# Swapping side chains on a nanobody against a nucleotidyltransferase domain protein

The target was a polymerase beta nucleotidyltransferase domain-containing protein from Methanomicrobia.

Target sequence: MDKEEVKRRVKKDFEPLLDDVLGILLYGSLAAGDDSERSDIDISIVAPTIDDKIGFSRRILSNVRDARYDVRVFELMPLYLKAEVMEKGEVVYTKNIFKLYEYFYYFRKIWDDQKRRQKLSKNEVLQLFG

Starting nanobody, numbered sequentially along the chain: QVQLQESGGGLVQPGGSLRLSCAASGSTFGIEIMGWYRQDPGKGRELVALITGDGRTDYAGSVKGRFTISRDNAKNTVYLEMSSLKPEDTAVYYCNADKEIEEGLWQNFWGQGTQVTVSS

Co-folded model of the target and the binder:
């Protein structure tokens, strides 16, 4: 599947939401280039200014136009999936790519800090008891 | 269409230095973010460094203080200066660019990769 065509279709299909979001990204197998005609299109919608994230998510799901769309609100995703979006995702839409990456920088620091703490904790335990 | 051409990879001893280059050609208007990713065999790509058109930079924690990304906007070229290289830096390094192709719509381009091997 041509990623440019997929991105244009996604932008068009989510047109009513564009003013409400900071960004829309593809992730998962399609972003990695390991897709097929029947693969899901994994979409993360970044919406830091929406107060009711759960209500927003329900509204999005009720308006999904393509059965292959797997849509998630970025802020409701667990941190490891946020990391996948940030590390392996491809930007479909943003009005300001600098603000999007600045917002992601915050979560990348948290993710890097969590990985460092997990590694340090294991090493510290081994040294203390080893 | 954007083409990204990496160069500067090679074999280097631990503690050594290399300079990678990535030249963008073709329809380069609208490229706002360029960067470097790397991929170990059998693993996913990981971000190494990013640079914006106005010169802001971001680095992976594992390379901060050792690698420097820079950009020559006149040549549509980004550089990665790598110093204090470690065996863990061994990977294929890929150049990446994000381009705005329509209002708010973004496209991502990758180079073919250049091998960096840090071994004695």
């Amino acid at each position: 599947m041509d990623k440019e065509e997929v991105k244009r279709r996604v932008k068009k299909d989510f047109e009513p939401l564009l003013d409400d979001v900071l960004g829309i990204l593809l992730y998962g197998s399609l972003a990695a280039g390991d897709d097929s005609e029947r693969s899901d299109i994994d979409i993360s919608i970044v919406a830091p200014t929406i107060d009711d994230k759960i209500g927003f998510s329900r509204r999005i799901l009720s308006n999904v136009r393509d059965a292959r769309y797997d849509v998630r609100v970025f802020e409701l995703m667990p941190l490891y999936l946020k990391a996948e979006v940030m590390e392996k995702g491809e930007v479909v839409y943003t009005k300001n790519i600098f603000k999007l990456y600045e917002y992601f920088y915050y979560f990348r620091k948290i993710w890097d800090d969590q990985k460092r703490r997990q590694k340090l904790s294991k090493n510290e335990v081994l040294q203390l008891f080893g | 269409q954007v083409q990204l051409q990496e160069s500067g990879g090679g074999l280097v001893q631990p503690g050594g230095s290399l300079r990678l280059s990535c030249a963008a050609s073709g329809s380069t208007f609208g490229i706002e973010i360029m960067g470097w990713y790397r991929q170990d065999p059998g693993k996913g790509r990981e971000l190494v460094a990013l640079i914006t058109g106005d010169g802001r930079t971001d680095y992976a924690g594992s390379v901060k203080g050792r690698f420097t990304i820079s950009r020559d906007n006149a040549k549509n070229t980004v550089y990665l200066e790598m110093s204090s290289l470690k065996p863990e830096d061994t990977a294929v390094y890929y150049c990446n660019a994000d381009k705005e192709i329509e209002e708010g719509l973004w496209q991502n381009f990758w180079g073919q990769g250049t091998q960096v091997t840090v071994s004695s």

Every verdict on binding came from a predicted interface, so structures and outcomes alike were computed rather than measured.

## Round 1: L105Q/Q107Y

With L105Q/Q107Y, the nanobody was far less likely to bind, by the model. In its CDR3 loop, L105 had rested against the target's K7, R8, K11 and V92, while Q107 hydrogen-bonded to target E4. Lysine and arginine have long hydrocarbon stems that can cradle a leucine, and polar glutamine may have suited them less well. The variant could not be placed reliably, and the starting design remained the parent sequence.

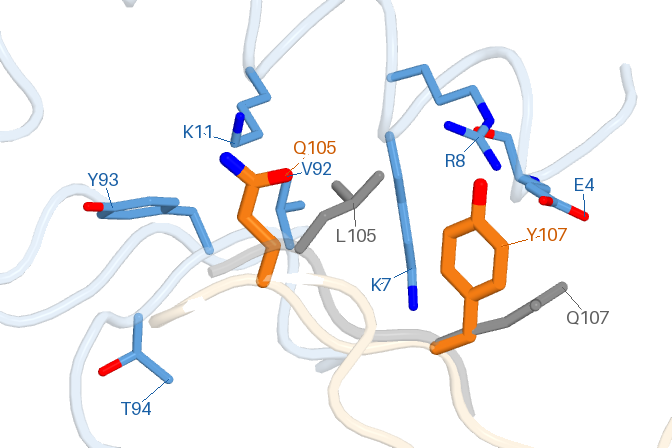
L105Q/Q107Y laid onto the parent's pose near target E4, K7, R8, K11 and V92, with old side chains gray, new ones orange and target residues blue. Each close-up shows one of several predicted models, with close polar atoms joined by dashes; a bond that most other predictions lack is treated as absent in the text.

## Round 2: E32Y/G104I

E32Y/G104I was predicted to impair binding severely. E32 in CDR1 had touched target F98, and the backbone of G104 in CDR3 had hydrogen-bonded to that of target T94. Glycine allows tight turns and close approaches that a branched isoleucine might obstruct. With no dependable structure for the variant, though, neither swap could be singled out.

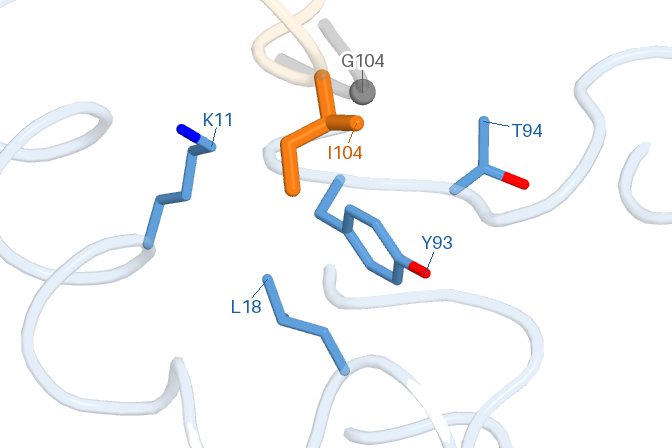
G104I beside target K11, L18, Y93 and T94.

## Round 3: D58I/W106F

D58I/W106F was expected to make a stronger binder. In CDR2, D58 had touched target Y105 and formed a salt bridge with target R108. Isoleucine gave up the bridge and settled along the target helix, against F98, Y101, E102 and Y105. Binder R56 now reached target F98 as E32 left it, and the backbone of binder Y59 bonded to target Y105.

In CDR3, F106 kept the backbone bonds to target K7 and V92, but lost tryptophan's contact with Y93 and its hydrogen bond to the T94 backbone. Better packing on the aromatic helix plausibly outweighed those losses. This became the parent sequence.

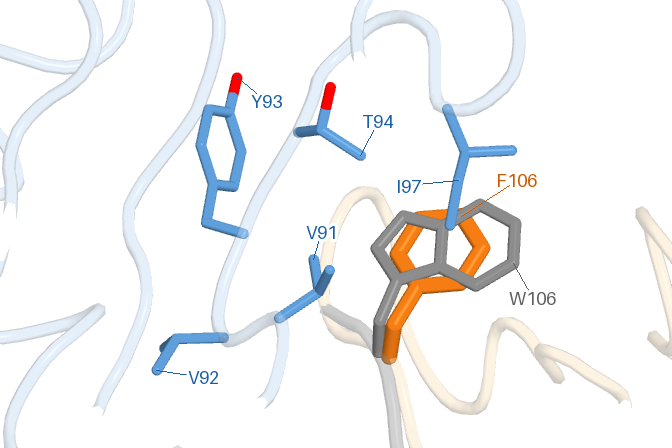
W106F among target V91, V92, Y93, T94 and I97.

## Round 4: I33L/R56S/N108Q

The model made I33L/R56S/N108Q a much weaker binder. I33 in CDR1 had lain against target I97, F98 and Y101, R56 had leaned on F98, and N108 in CDR3 had only grazed target K7. Serine would probably be too short to replace arginine against that ring, but no trustworthy pose emerged to show it.

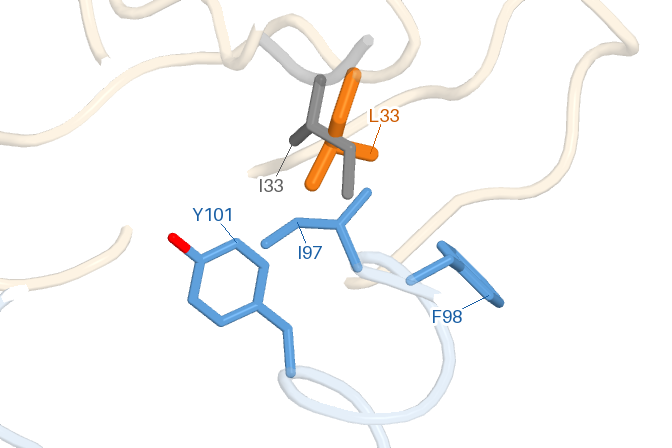
I33L facing target I97, F98 and Y101.

## Round 5: I101K/G104D

Predicted binding fell sharply with I101K/G104D. Binder I101 had packed against target E4, and G104 had supplied the backbone link to target T94. A lysine near a glutamate might sound attractive, yet the variant had no convincing placement. Lost packing, or a charged side chain at the glycine's position, could have unsettled CDR3.

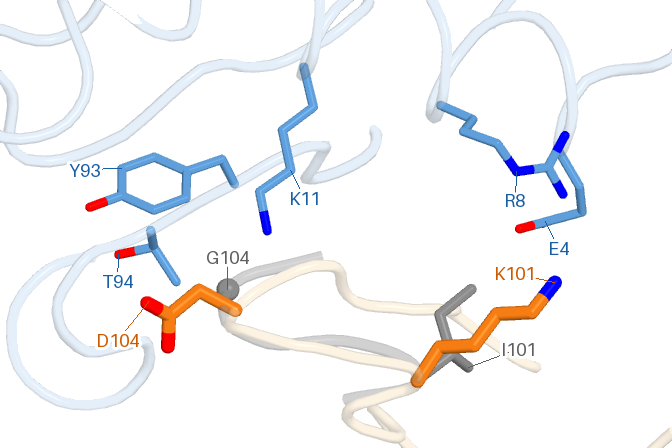
I101K/G104D with target E4, R8, K11, Y93 and T94.

## Round 6: D98H/Q107D/N108Q

D98H/Q107D/N108Q was predicted to improve binding. In CDR3, H98 preserved aspartate's contacts with target I97 and Y101, including the hydrogen bond to Y101, and also reached V91. D107 traded a hydrogen bond to target E4 for a salt bridge with K7, though it sat close to E4's like charge. Q108 only skimmed the surface.

Elsewhere, binder Y37 gained a hydrogen bond to target Y101, while binder I58 and Y59 lost hold of target Y105. The histidine's reach or the salt bridge may have helped, and all three swaps entered the parent sequence.

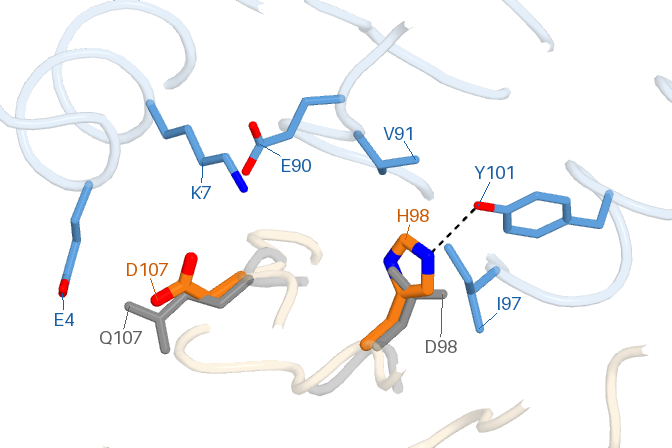
D98H/Q107D near target E4, K7, V91, I97 and Y101.

## Round 7: I58V/G104N/L105P

I58V/G104N/L105P left the design far less likely to bind, by the model. No reliable complex was found, and each swap offered a possible reason. Valine shortened the side chain lying on target F98, Y101 and E102. Asparagine added bulk beside target T94. Proline constrained the CDR3 backbone and removed the leucine from target K7, R8, K11 and V92.

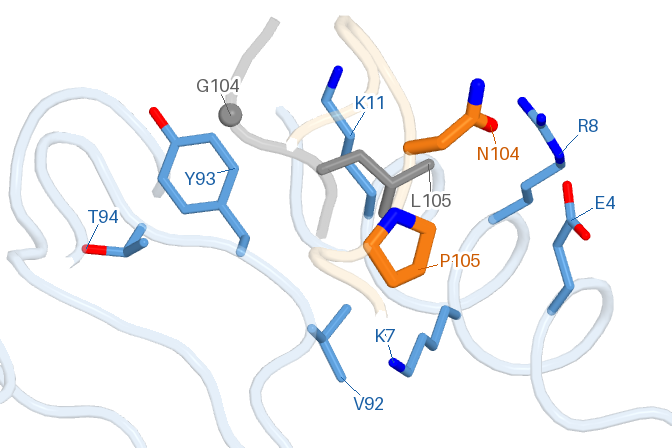
G104N/L105P overlaid on the parent's pose, with target K7, R8, K11, V92 and T94.

## Round 8: E32L/I33L/G53S

E32L/I33L/G53S left predicted binding about unchanged. L32 brushed target I97 as glutamate had, L33 kept I97 while exchanging target F98 for Y101, and position 53 in CDR2 made no lasting contact either way. Binder I58 regained target Y105, but framework L47 lost target R108. The parent sequence stayed as it was.

I33L and N108Q had now each been tolerated in other company, which cast suspicion on R56S in round 4.

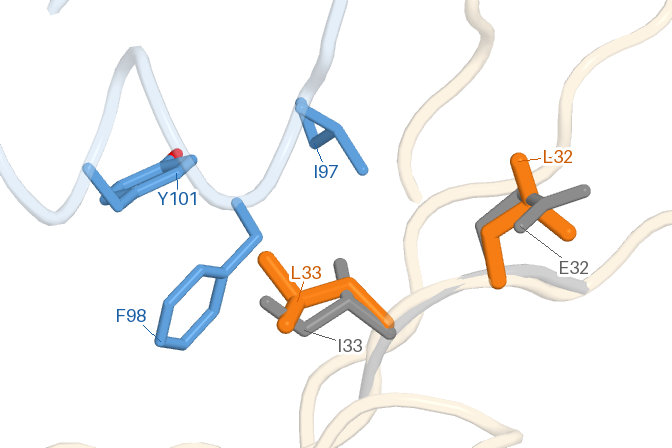
E32L/I33L next to target I97, F98 and Y101.

## Round 9: L50V/R56K/I58F

A much weaker binder was expected from L50V/R56K/I58F. These CDR2 positions had covered the target helix, with L50 on Y101, R56 on F98, and I58 on both rings and target E102. The swaps preserved hydrophobicity and charge, yet the model could not settle on a pose. Shape therefore seemed to matter on this surface too.

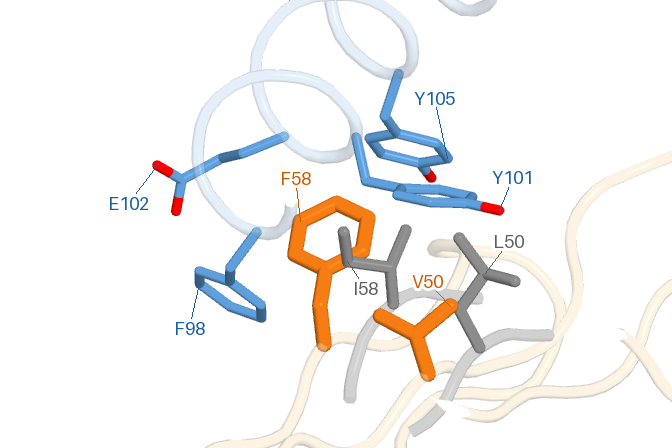
L50V/I58F alongside target F98, Y101, E102 and Y105.

## Round 10: I33T/F106V

I33T/F106V was predicted to impair binding greatly. T33 held on to target I97 but lost F98. V106 retained the backbone bonds to target K7 and V92 and touched V91, but no longer reached T94 or I97. Binder H98 also lost target V91, and L47 lost target R108. Backbone pairing apparently could not compensate for the thinner packing of smaller side chains.

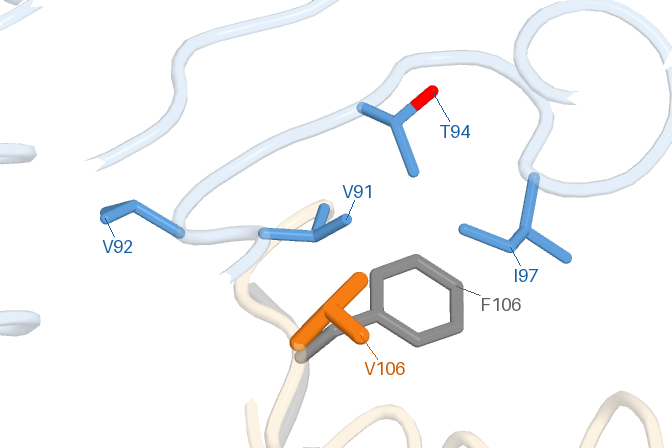
F106V with target V91, V92, T94 and I97.

## Round 11: T57I/H98L/F106I

By the model, binding became far less likely with T57I/H98L/F106I. T57 in CDR2 had scarcely met target F98, so the CDR3 swaps were the likelier causes. Leucine could not reproduce the H98 side chain's hydrogen bond to target Y101, and isoleucine lacked the ring that had covered target T94 and I97. No credible pose was available to check either idea.

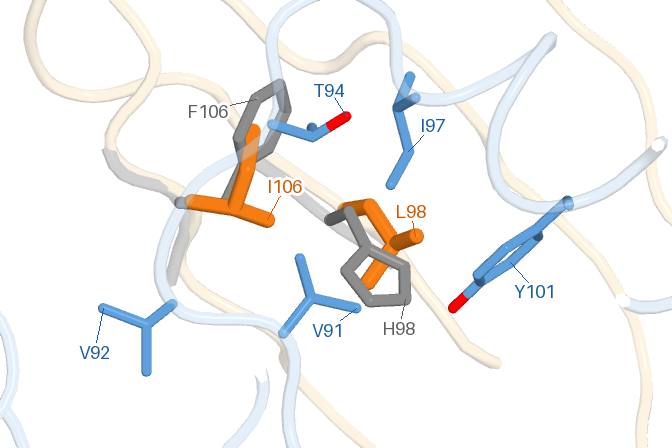
H98L/F106I amid target V91, V92, T94, I97 and Y101.

## Round 12: I33Y/I101E

I33Y/I101E was expected to yield a far weaker binder. Tyrosine may have been too large for the spot I33 occupied against target I97 and F98. Glutamate at binder position 101 would also have brought a negative charge toward target E4, where isoleucine had packed. The variant's placement was too uncertain to distinguish crowding from repulsion.

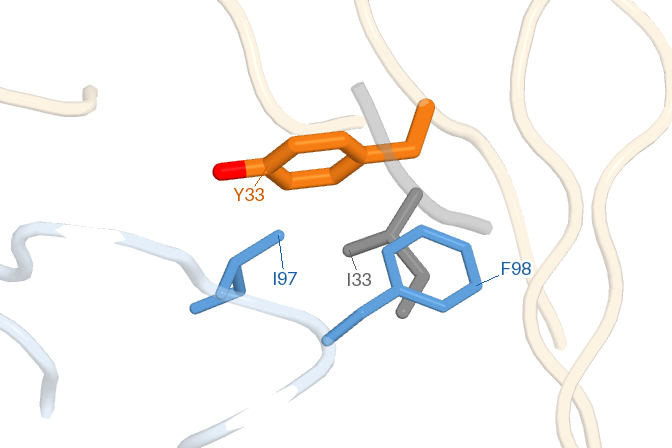
I33Y beside target I97 and F98.

## Round 13: I33P/E102N/G104A

For I33P/E102N/G104A, the prediction was a steep loss of binding. Asparagine removed the charge behind binder E102's salt bridge with target R8, and proline replaced the isoleucine on target I97 and F98. Even alanine's methyl group might have disturbed the loop at target T94, although the model offered no firm structure to inspect.

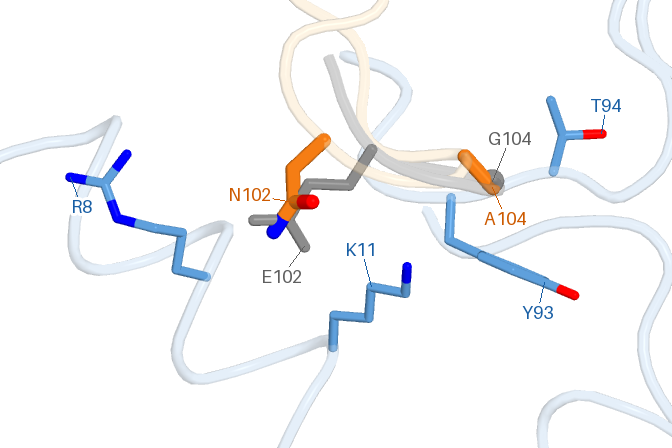
E102N/G104A near target R8, K11, Y93 and T94.

## Round 14: Y59F/E102D/G104R

Y59F/E102D/G104R was modelled as much less likely to bind. Binder Y59 had made only glancing contact with target Y105. Aspartate kept the charge that paired with target R8 but shortened its reach, while arginine put a long side chain at the backbone link to target T94. Either CDR3 swap could explain why no secure pose was found.

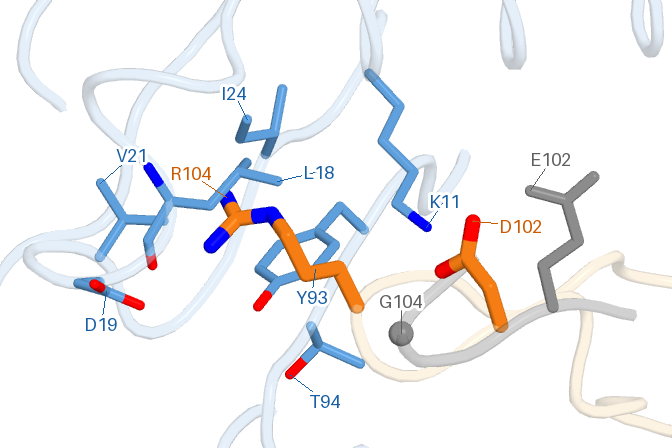
E102D/G104R superimposed on the parent's pose, with target K11, L18, D19, Y93 and T94.

## Round 15: T52S/F106W/D107L

With T52S/F106W/D107L, the design was more likely to bind, by the model. The restored tryptophan packed against target V91 and Y93 as well as T94 and I97. It also recovered the hydrogen bond to the T94 backbone, which its ring NH can donate and phenylalanine cannot.

L107 gave up the salt bridge with target K7 and packed against E4, removing the like-charge pairing. In CDR2, S52 touched target F98 as threonine had, and I58 regained target Y105. Fuller packing and less repulsion were both plausible contributors, and this became the parent sequence.

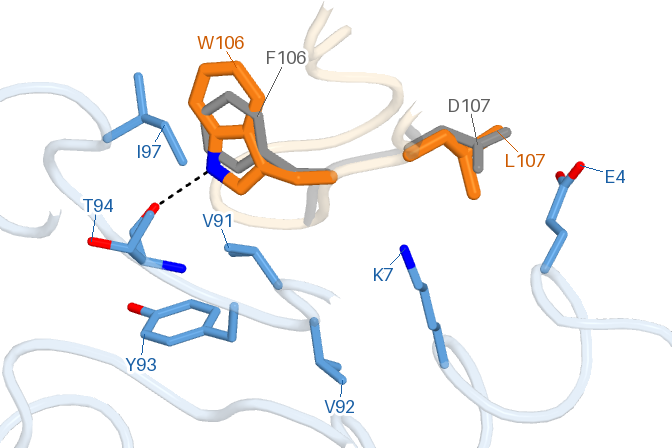
F106W/D107L among target E4, K7, V91, Y93, T94 and I97.

## Round 16: R56W/G104Q/Q108W

R56W/G104Q/Q108W was predicted to impair binding badly. W56 spread over target F98, Y101 and E102, and W108 met target E90 and V91. Q104 kept the backbone link to target T94 and added hydrogen bonds to Y93 and the K95 backbone.

However, binder I58 lost target F98 and E102, and W106 lost its bond to the T94 backbone. The larger side chains seemed to gain their contacts at the expense of more valuable ones.

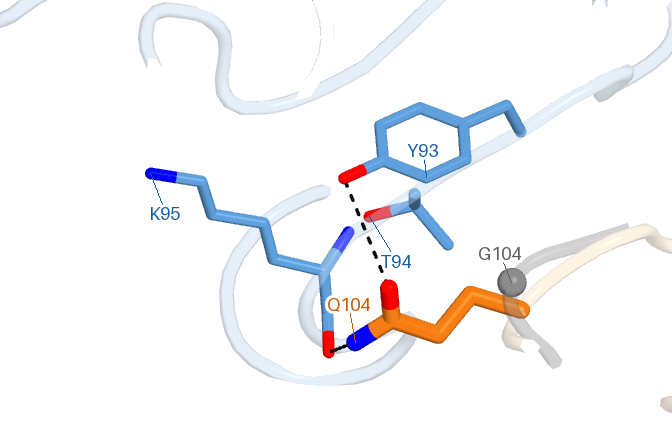
G104Q next to target Y93, T94 and K95.

## Round 17: G104I/L105W/W106N

The model expected a far weaker binder from G104I/L105W/W106N. This stretch of CDR3 had paired with the backbone of target V92 and T94, with L105 lying toward K7, R8 and K11, and W106 toward V91, Y93 and I97. No reliable pose remained. Asparagine probably could not fill the tryptophan's place, and a tryptophan one position earlier brought no rescue.

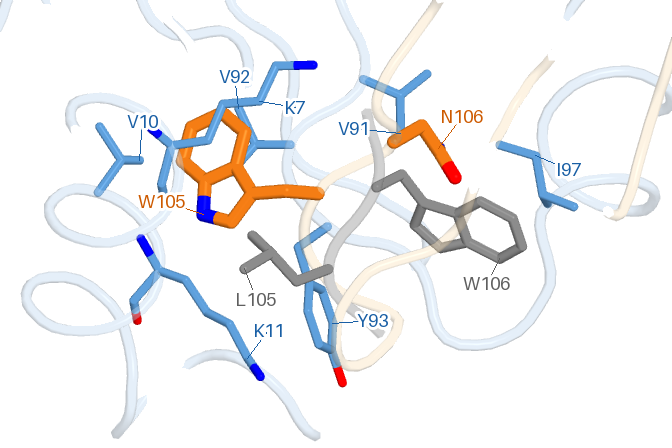
L105W/W106N set onto the parent's pose near target K7, K11, V91, V92, Y93 and I97.

## The resulting design: T52S/D58I/D98H/Q107L/N108Q

The best design came from round 15 and was predicted to be a far stronger binder than the start.

Final sequence: QVQLQESGGGLVQPGGSLRLSCAASGSTFGIEIMGWYRQDPGKGRELVALISGDGRTIYAGSVKGRFTISRDNAKNTVYLEMSSLKPEDTAVYYCNAHKEIEEGLWLQFWGQGTQVTVSS

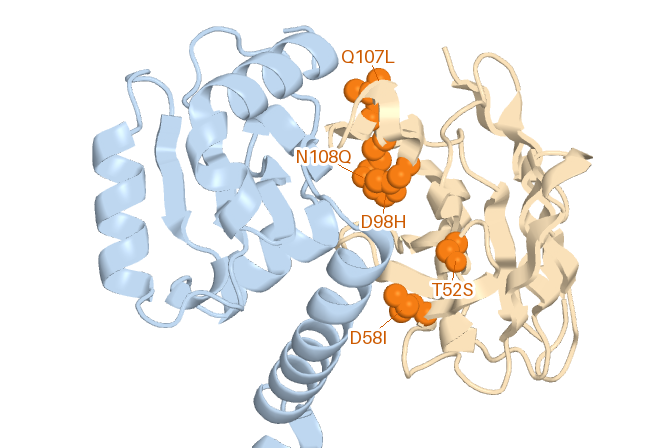
The whole final complex, with the target pale blue, the binder pale orange and side chains that differ from the start as orange spheres.

## What this target wanted

The predictions favored a CDR3 that paired its backbone with target V92 and T94, using glycine at binder position 104, leucine at 105 and a large aromatic at 106. Tryptophan made the fullest contacts there, though phenylalanine was tolerated. Around that core, the best design had histidine at 98 bonding to target Y101, glutamate at 102 pairing with target R8, and hydrophobic side chains at 101 and 107 against target E4.

On the target helix bearing I97, F98, Y101 and Y105, the predictions favored well-fitted aliphatic side chains from the binder: isoleucine or leucine at 33, leucine at 50 and isoleucine at 58, with R56 lying against F98.

They argued against replacing binder G104 or L105, losing the ring at 106, or adding bulk that displaced existing contacts. Because the swaps always came in groups, these were patterns across rounds, and no single residue's contribution was isolated.